A phenylalanine on a strand of the target, an aminoglycoside N(6')-acetyltransferase from Legionellaceae, offered a broad aromatic ring amid a largely nonpolar site. The starting design, a 64-residue minibinder, laid its first helix across this site, with its second and third helices meeting a helix of the target.

Target sequence (possibly one domain of the protein): MMPTNMMILLMGIAGTGKKTIGEAITTLASQFRLAHHHAWIDPVLKLLGNDAQVFWSLDDKGWAALNKARDVIFDTMTEVCSKETSFVITYELLANNSWHQEFFNQVQAVAQKRDDIGAVFWTKKGNF

Starting binder: MKIRFPPVSEGAKKIYKLIALLIEMAEYGIDLDELVVEASGSDVDTAIEKFKEIIEKHLKKKKQ

Predicted complex (target, then binder):
Amino acid sequence: MMPTNMMILLMGIAGTGKKTIGEAITTLASQFRLAHHHAWIDPVLKLLGNDAQVFWSLDDKGWAALNKARDVIFDTMTEVCSKETSFVITYELLANNSWHQEFFNQVQAVAQKRDDIGAVFWTKKGNF
Amino acid sequence: MKIRFPPVSEGAKKIYKLIALLIEMAEYGIDLDELVVEASGSDVDTAIEKFKEIIEKHLKKKKQ
């Protein structure tokens, strides 16, 4: 019997294998779909000129655009996707960046609206 | 360290275990791409047991 719909959040710093682990989960447990954070970030950054350099120079409008792209993904999960679908969401944890609490709150809100079983996993050991 | 809601079903517990094993193997530097291909088509229980064996084998080599 397939488990009830789940919302899994993989957190970690860059290079800790979050995308690879997320892909493994979807391959081994087919009810899961992967929402890798670069999938919605990179299209926006590409339009703004240069992915890596533009990221560190984003103004308020650039950040608002990234947030709108994220909102489309989360609204799709909440309003369009089947309640039987489970999700793995990846996100990059930046040292000393407290804005990730807003991200956690948004994921929690999606899971609550969907009545998902939620869990957070870290891909690298650390005191958080 | 892992933070999660309490599991409510045996299916959820299996998924938590699978994820924990994948994370542990990645931390050890084990190549997940090849392992996932080899386990593809297996049920979750079979994949879990295979990954436990791989981790145990890795830990024995490291203690030498």
């Amino acid at each position: 019997m397939m488990p009830t719909n789940m919302m899994i959040l993989l957190m970690g710093i860059a290079g800790t294998g979050k995308k690879t682990i997320g892909e493994a989960i979807t391959t081994l447990a087919s009810q899961f779909r992967l929402a890798h954070h670069h999938a919605w970030i990179d299209p926006v950054l590409k339009l703004l000129g240069n992915d890596a350099q533009v990221f560190w120079s984003l103004d308020d409008k650039g950040w608002a655009a990234l947030n709108k792209a994220r909102d489309v993904i989360f609204d799709t999960m909440t309003e369009v996707c089947s309640k039987e679908t489970s999700f793995v969401i990846t996100y990059e944890l930046l040292a000393n960046n407290s804005w990730h609490q807003e991200f956690f709150n948004q994921v929690q809100a999606v899971a609550q609206k969907r009545d998902d079983i939620g869990a957070v996993f870290w891909t690298k050991k650390g005191n958080f | 360290m892992k933070i999660r809601f309490p599991p409510v079903s045996e299916g959820a517990k299996k998924i938590y275990k699978l994820i924990a094993l994948l994370i542990e193997m990645a931390e050890y530097g084990i190549d997940l791409d090849e392992l996932v291909v080899e386990a593809s088509g297996s049920d979750v229980d079979t994949a879990i047991e295979k990954f436990k064996e791989i981790i145990e084998k890795h830990l024995k080599k490291k203690k030498q």

All structures and effects described here were computed, and none was measured. Each candidate carried several replacements in the binder and was compared with the baseline, the best design up to that point.

## Candidate 1

The replacements p.Phe5Leu and p.Ile23Glu altered a loop residue resting on target Gly118 and a first-helix residue touching target Phe121 and Thr123. As a result, predicted affinity decreased, and both were dropped. No reliable pose emerged. A carboxylate beside an aromatic face may have been costly to bury, though the smaller loop residue could also have mattered.

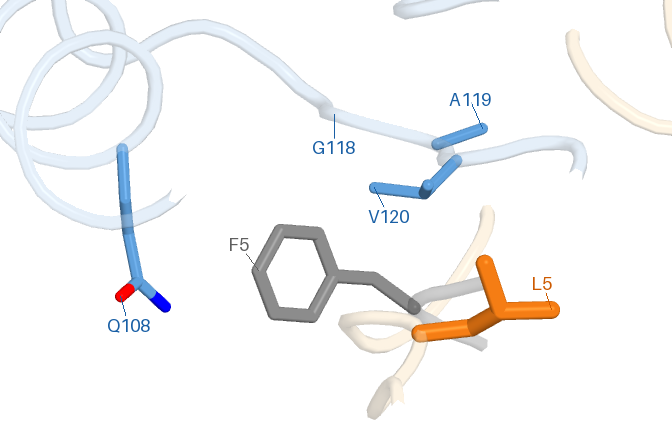
The p.Phe5Leu replacement near target Gly118, Ala119 and Val120, with the old side chain gray, the new one orange and target residues blue. Here and below, any dashes link polar atoms that lie close in one sampled model; some don't hold up in repeat predictions, and the text doesn't count them.

## Candidate 2

Here p.Arg4Glu reversed a loop charge that had no stable partner, and p.Leu22Glu changed a first-helix leucine lying against target Ala24. The pair appeared strongly detrimental to predicted binding and was discarded. The binder could not be placed with confidence. Glutamate at position 22 plausibly suited the nonpolar face of the target's helix poorly.

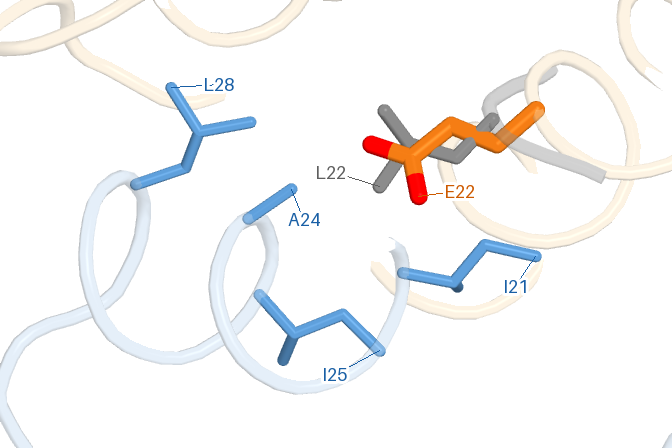
The p.Leu22Glu replacement beside target Ile21, Ala24, Ile25 and Leu28.

## Candidate 3

This candidate combined p.Ile15Leu, p.Asp33Gln and p.Phe51Leu. Binder Ile15 had touched target Met6 and Phe32, Asp33 had grazed target Thr20, and Phe51 had covered target Leu28. When these were applied, predicted binding went down, so the baseline stood. The pose was uncertain. Both leucines preserved nonpolar character, hinting that shape mattered too, although no replacement was tested alone.

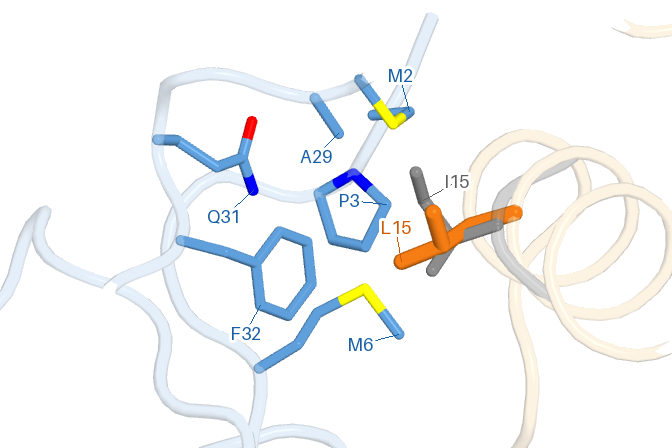
The p.Ile15Leu replacement among target Met2, Pro3, Met6 and Phe32.

## Candidate 4

The replacement p.Ile3Lys changed a loop residue that brushed target Ala119 and Val120, while p.Val44Ile enlarged a third-helix residue just reaching target Leu28 and Ala29. As a result, predicted affinity increased, and this became the baseline.

The pose shifted. Binder Lys3 had no lasting contact, Ile44 and Ile15 both met target Met2, and Val36 gained target Leu28, while Phe5 left target Gly118. Longer nonpolar reach at position 44, or a residue better suited to water at position 3, may have favored this seating.

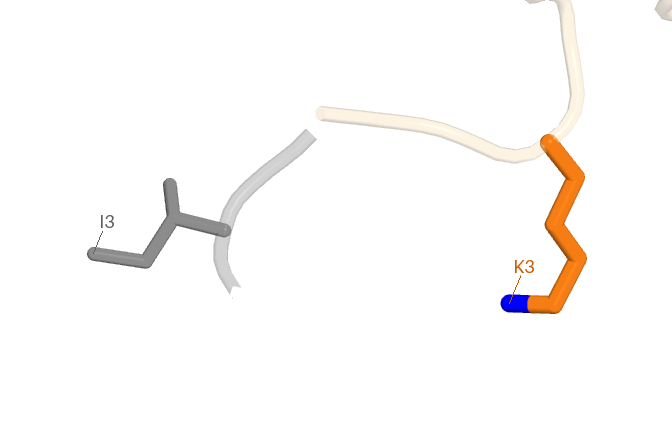
The p.Ile3Lys replacement, with the old binder laid onto the new pose and no target residue near enough to draw.

## Candidate 5

Next came p.Ser9Glu, p.Ile15Val and p.Tyr16Asn. Binder Ser9 had skimmed target Thr4, Ile15 had contacted target Met2, Met6 and Phe32, and Tyr16 had spanned target Met6, Ala119 and Phe121. The set appeared highly detrimental to predicted binding and was rejected. No dependable pose remained, perhaps because shrinking two neighboring side chains removed much of the nonpolar cover over the target's strands.

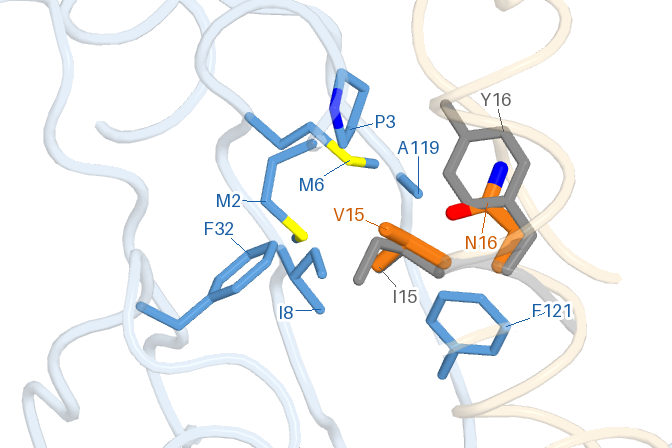
The p.Ile15Val and p.Tyr16Asn replacements facing target Met6, Phe32, Ala119 and Phe121.

## Candidate 6

The replacements p.Leu22Arg, p.Glu27Arg and p.Ala39Arg fell where the binder touched target Ala24, Lys124 and, faintly, Leu28, respectively. With them applied, predicted binding went down sharply, and none was kept. The model found no convincing arrangement. Arginine would have brought charge to nonpolar surface at positions 22 and 39, and might have repelled the target's lysine at position 27.

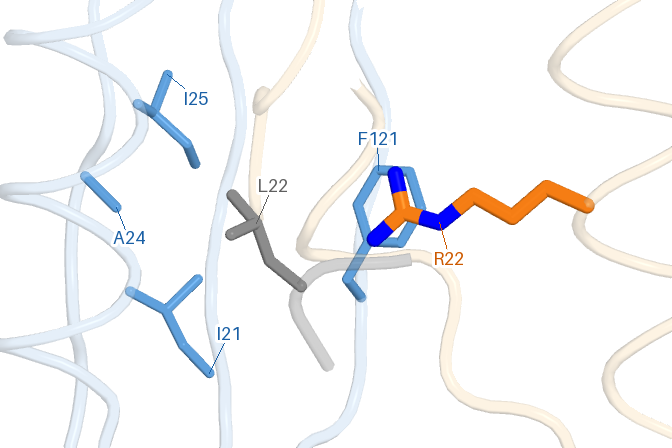
The p.Leu22Arg replacement near target Ile21, Ala24 and Ile25, with the variant laid onto the earlier pose.

## Candidate 7

In the first helix, p.Tyr16Met removed the ring lying over target Met6, Ala119 and Phe121, and p.Leu18Tyr put a ring where leucine had met target Leu28. As a result, predicted affinity decreased steeply, leaving the baseline unchanged. The pose could not be trusted. Flexible methionine may have been a poor substitute for a flat ring, or tyrosine too bulky at position 18.

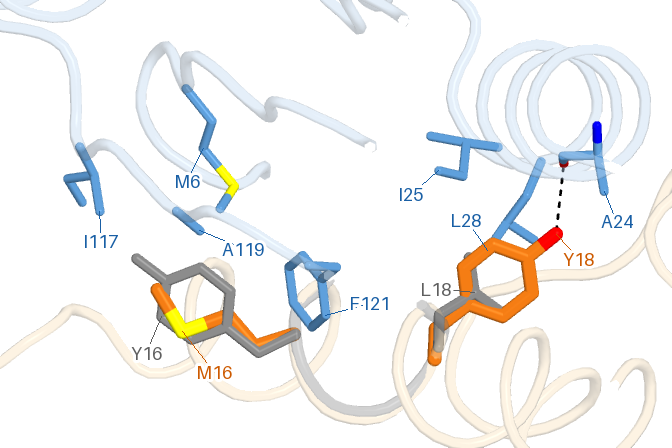
The p.Tyr16Met and p.Leu18Tyr replacements with target Met6, Leu28, Ala119 and Phe121.

## Candidate 8

The pair p.Ile15Met and p.Tyr16Leu revisited the neighbors that shared target Met6, with Ile15 also touching target Met2 and Phe32, and Tyr16 target Ala119 and Phe121. It appeared very detrimental to predicted binding and was set aside.

Binder Met15 traded target Met2 for Ala29, Leu16 lost target Ala119, and Leu32 left target Thr20. Nonpolar character alone was apparently insufficient, and leucine may have lacked the ring's reach.

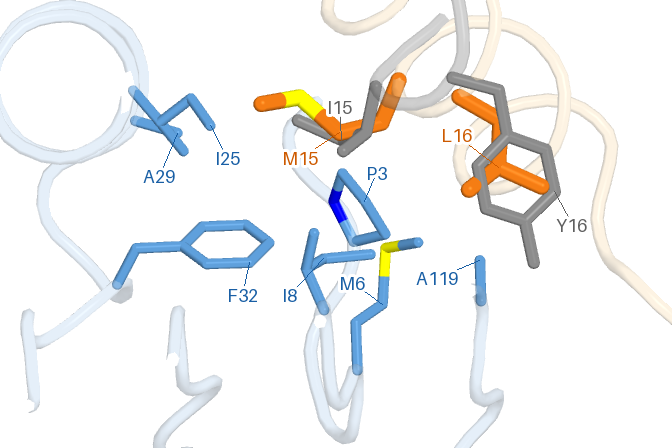
The p.Ile15Met and p.Tyr16Leu replacements near target Met6, Ala29, Phe32 and Ala119.

## Candidate 9

The replacement p.Tyr16Phe removed the hydroxyl from the ring over target Met6, Ala119 and Phe121, and p.Ala26Asn lengthened a first-helix residue touching target Ile21. When both were applied, predicted binding went up, giving a new baseline.

Binder Phe16 kept those partners and added target Ile8. Asn26 retained target Ile21 and hydrogen-bonded to the backbone of target Thr16. Either a fully nonpolar ring on the strands or a polar link at the site's edge could explain the gain.

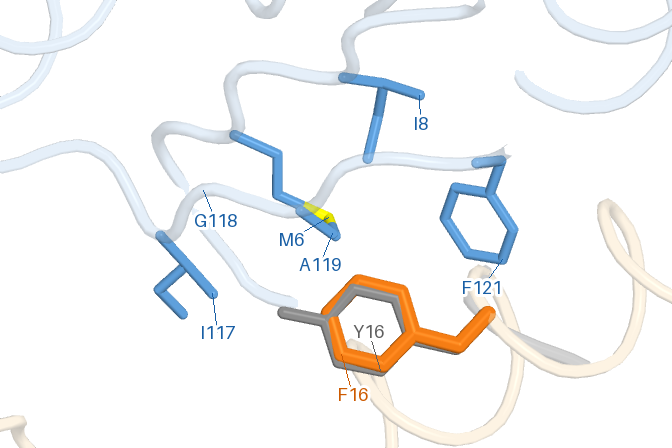
The p.Tyr16Phe replacement against target Met6, Ile8, Ala119 and Phe121.

## Candidate 10

Two first-helix residues grew through p.Ala12Tyr and p.Ile19Phe. Alanine had touched target Met6, and isoleucine target Ile8, Ile25 and Phe121. As a result, predicted affinity decreased greatly, and both were abandoned.

Yet binder Tyr12 added target Pro3, Ile117 and a hydrogen bond to Thr4, while Phe19 added target Val88. Leu18 and Leu22 gained target Ile25, though Leu22 lost target Leu28. These contacts did not explain the decline; crowding by the rings was one possibility.

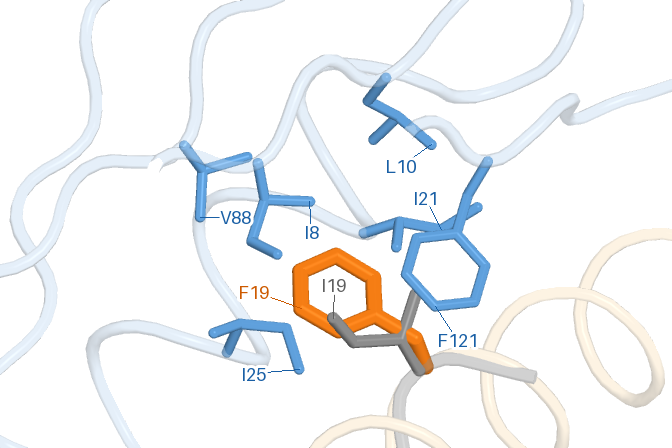
The p.Ile19Phe replacement among target Ile8, Ile25, Val88 and Phe121.

## Candidate 11

Here p.Leu18Tyr altered the leucine against target Leu28, and p.Asn26Ser shortened the residue linked to target Thr16 and Ile21. The combination appeared strongly detrimental to predicted binding and was not retained.

Binder Ser26 preserved both interactions. Tyr18 contacted target Ala24, Ile25 and Leu28 and hydrogen-bonded to the Ala24 backbone. Despite gains elsewhere, binder Leu22, Val36 and Phe51 all lost target Leu28, suggesting that the ring had displaced its neighbors.

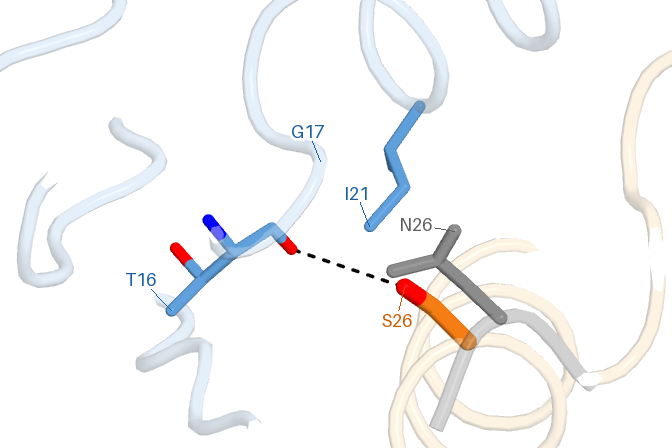
The p.Asn26Ser replacement near target Thr16, Gly17 and Ile21.

## Candidate 12

The replacements p.Met1Ser and p.Pro6Asn changed loop residues without persistent contacts, while p.Ile19Val trimmed the side chain touching target Ile8, Ile25 and Phe121. With these applied, predicted binding went up, and all three entered the baseline.

Binder Val19 kept target Ile25 and Phe121 but lost Ile8, and the loop residues remained unengaged. The contacts offered no clear explanation, although a smaller residue might have let the helix settle more comfortably.

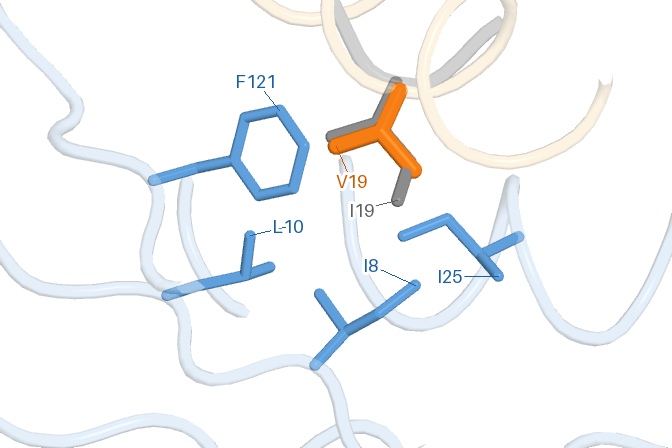
The p.Ile19Val replacement with target Ile8, Leu10, Ile25 and Phe121.

## Candidate 13

This candidate joined p.Lys2Ile, at a loop position with no regular partner, to p.Ile15Val and p.Glu27Lys. Binder Ile15 had touched target Pro3, Met6 and Phe32, and Glu27 target Lys124. As a result, predicted affinity decreased markedly, and the baseline stayed.

The binder adopted a different pose, with Val15 against target Phe121 and Phe128, Lys27 grazing target Pro3, and Ile2 still free. A smaller anchor and a reversed charge may each have undermined the earlier arrangement.

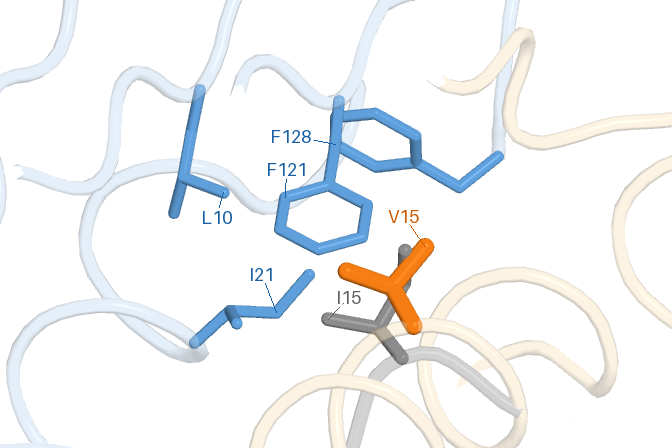
The p.Ile15Val replacement near target Phe121 and Phe128, with the old binder laid onto the new pose.

## Candidate 14

The replacements p.Lys2Tyr, p.Ala12Ser and p.Glu27Arg affected, respectively, the free loop lysine, the alanine on target Met6 and the glutamate beside target Lys124. They appeared severely detrimental to predicted binding and were dropped. No credible pose was obtained. Positive charge at position 27 was again a suspect, as was a hydroxyl against the target's methionine.

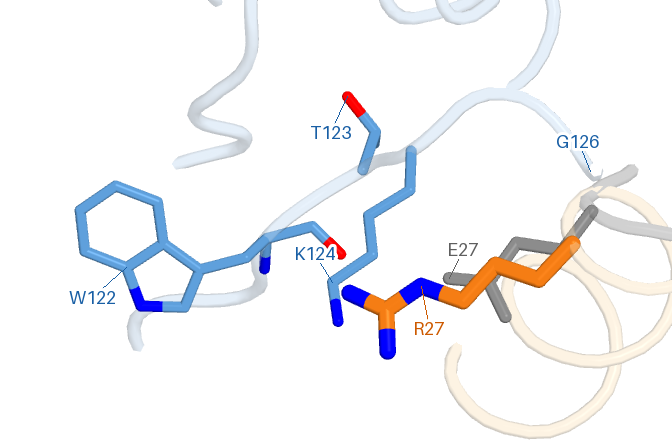
The p.Glu27Arg replacement near target Thr123 and Lys124, with the variant laid onto the earlier pose.

## Candidate 15

In the second helix, p.Asp33Glu lengthened a residue skimming target Thr20; in the third, p.Ala47Ile enlarged one with no steady partner. When they were applied, predicted binding stayed roughly flat, so neither was adopted. Binder Glu33 had no lasting contact, while Ile47 reached target Leu28. That leucine was already well covered, so another neighbor perhaps added little.

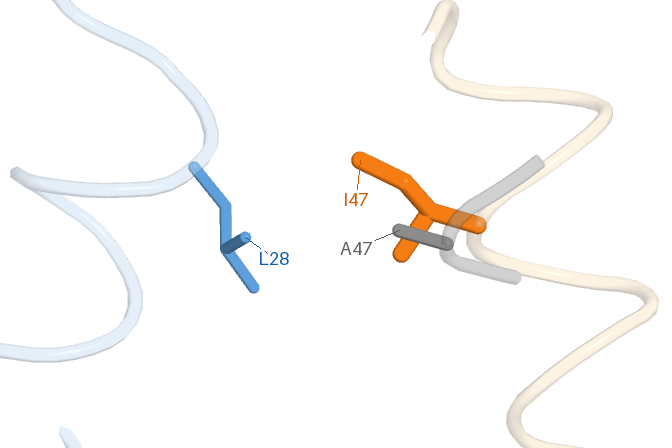
The p.Ala47Ile replacement beside target Leu28.

## Candidate 16

Both p.Leu32Met and p.Ala39Leu lay in the second helix, where leucine had rested on target Thr20 and alanine had brushed target Leu28. Predicted affinity approximately held as a result, and the baseline was kept. Binder Met32 lost the threonine contact, and Leu39 still only grazed its partner, suggesting that both positions were peripheral.

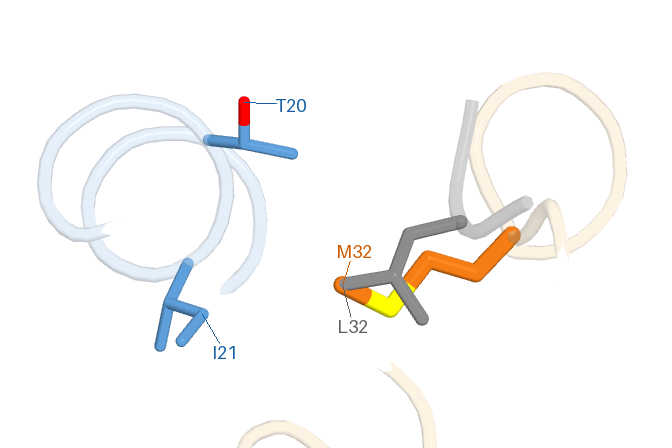
The p.Leu32Met replacement near target Thr20 and Ile21.

## Candidate 17

The replacement p.Phe16Tyr restored the hydroxyl to a ring touching target Met6, Ile117, Ala119 and Phe121, and p.Ala20Lys extended a residue just reaching target Phe121. The pair appeared strongly detrimental to predicted binding and was rejected.

Binder Tyr16 lost target Ile117, and Lys20 lay against target Phe121. Polar groups may have been unwelcome on this patch, but tyrosine had served in earlier baselines, so the lysine could have borne much of the cost.

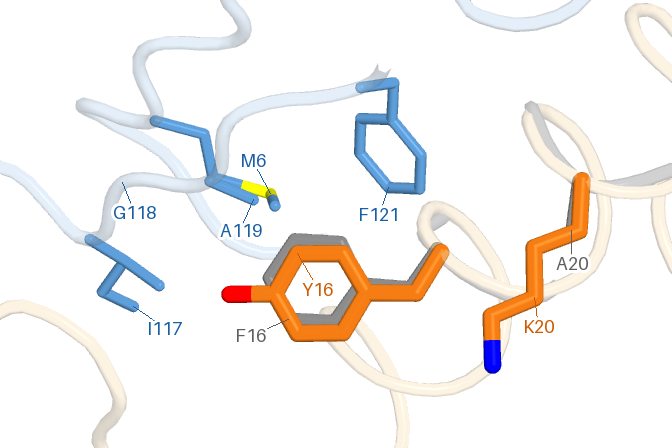
The p.Phe16Tyr and p.Ala20Lys replacements near target Met6, Ile117, Ala119 and Phe121.

## The resulting design and its lessons

Candidate 12 was best overall, with a confidently modelled interface and predicted binding far better than the start. It carried p.Met1Ser, p.Ile3Lys, p.Pro6Asn, p.Tyr16Phe, p.Ile19Val, p.Ala26Asn and p.Val44Ile.

Final binder: SKKRFNPVSEGAKKIFKLVALLIEMNEYGIDLDELVVEASGSDIDTAIEKFKEIIEKHLKKKKQ

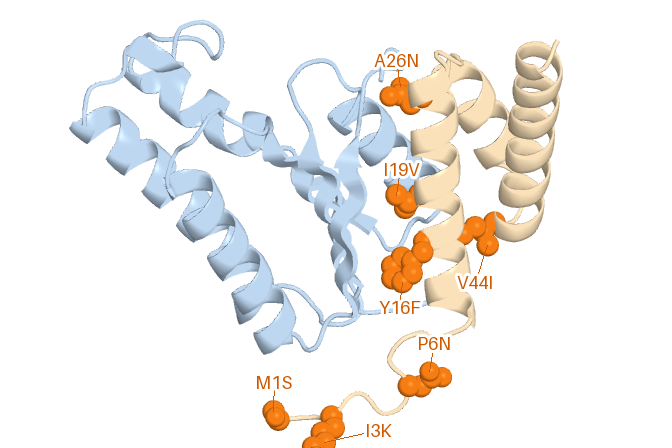
The final complex, with the target pale blue, the binder pale orange and side chains differing from the start as orange spheres.

Because replacements always came in groups, each positional preference remained an inference. The predictions favored a closely fitted, nonpolar first helix. Binder Phe16 spanned target Met6, Ile117, Ala119 and Phe121, flanked by small Ala12 on target Met6, branched Ile15 on target Met6 and Phe32, and compact Val19 and Ile23 on target Phe121. Binder Leu18, Leu22, Val36 and Phe51 surrounded target Leu28.

Polar residues suited the rim, where binder Asn26 bonded to the target Thr16 backbone, Glu27 lay beside target Lys124, and Arg4 formed a salt bridge with target Asp115. The predictions argued against charge at binder positions 20, 22 and 23, positive charge at 27, large rings at 12, 18 and 19, and loss of the ring at 16. They favored fit over simply adding contacts.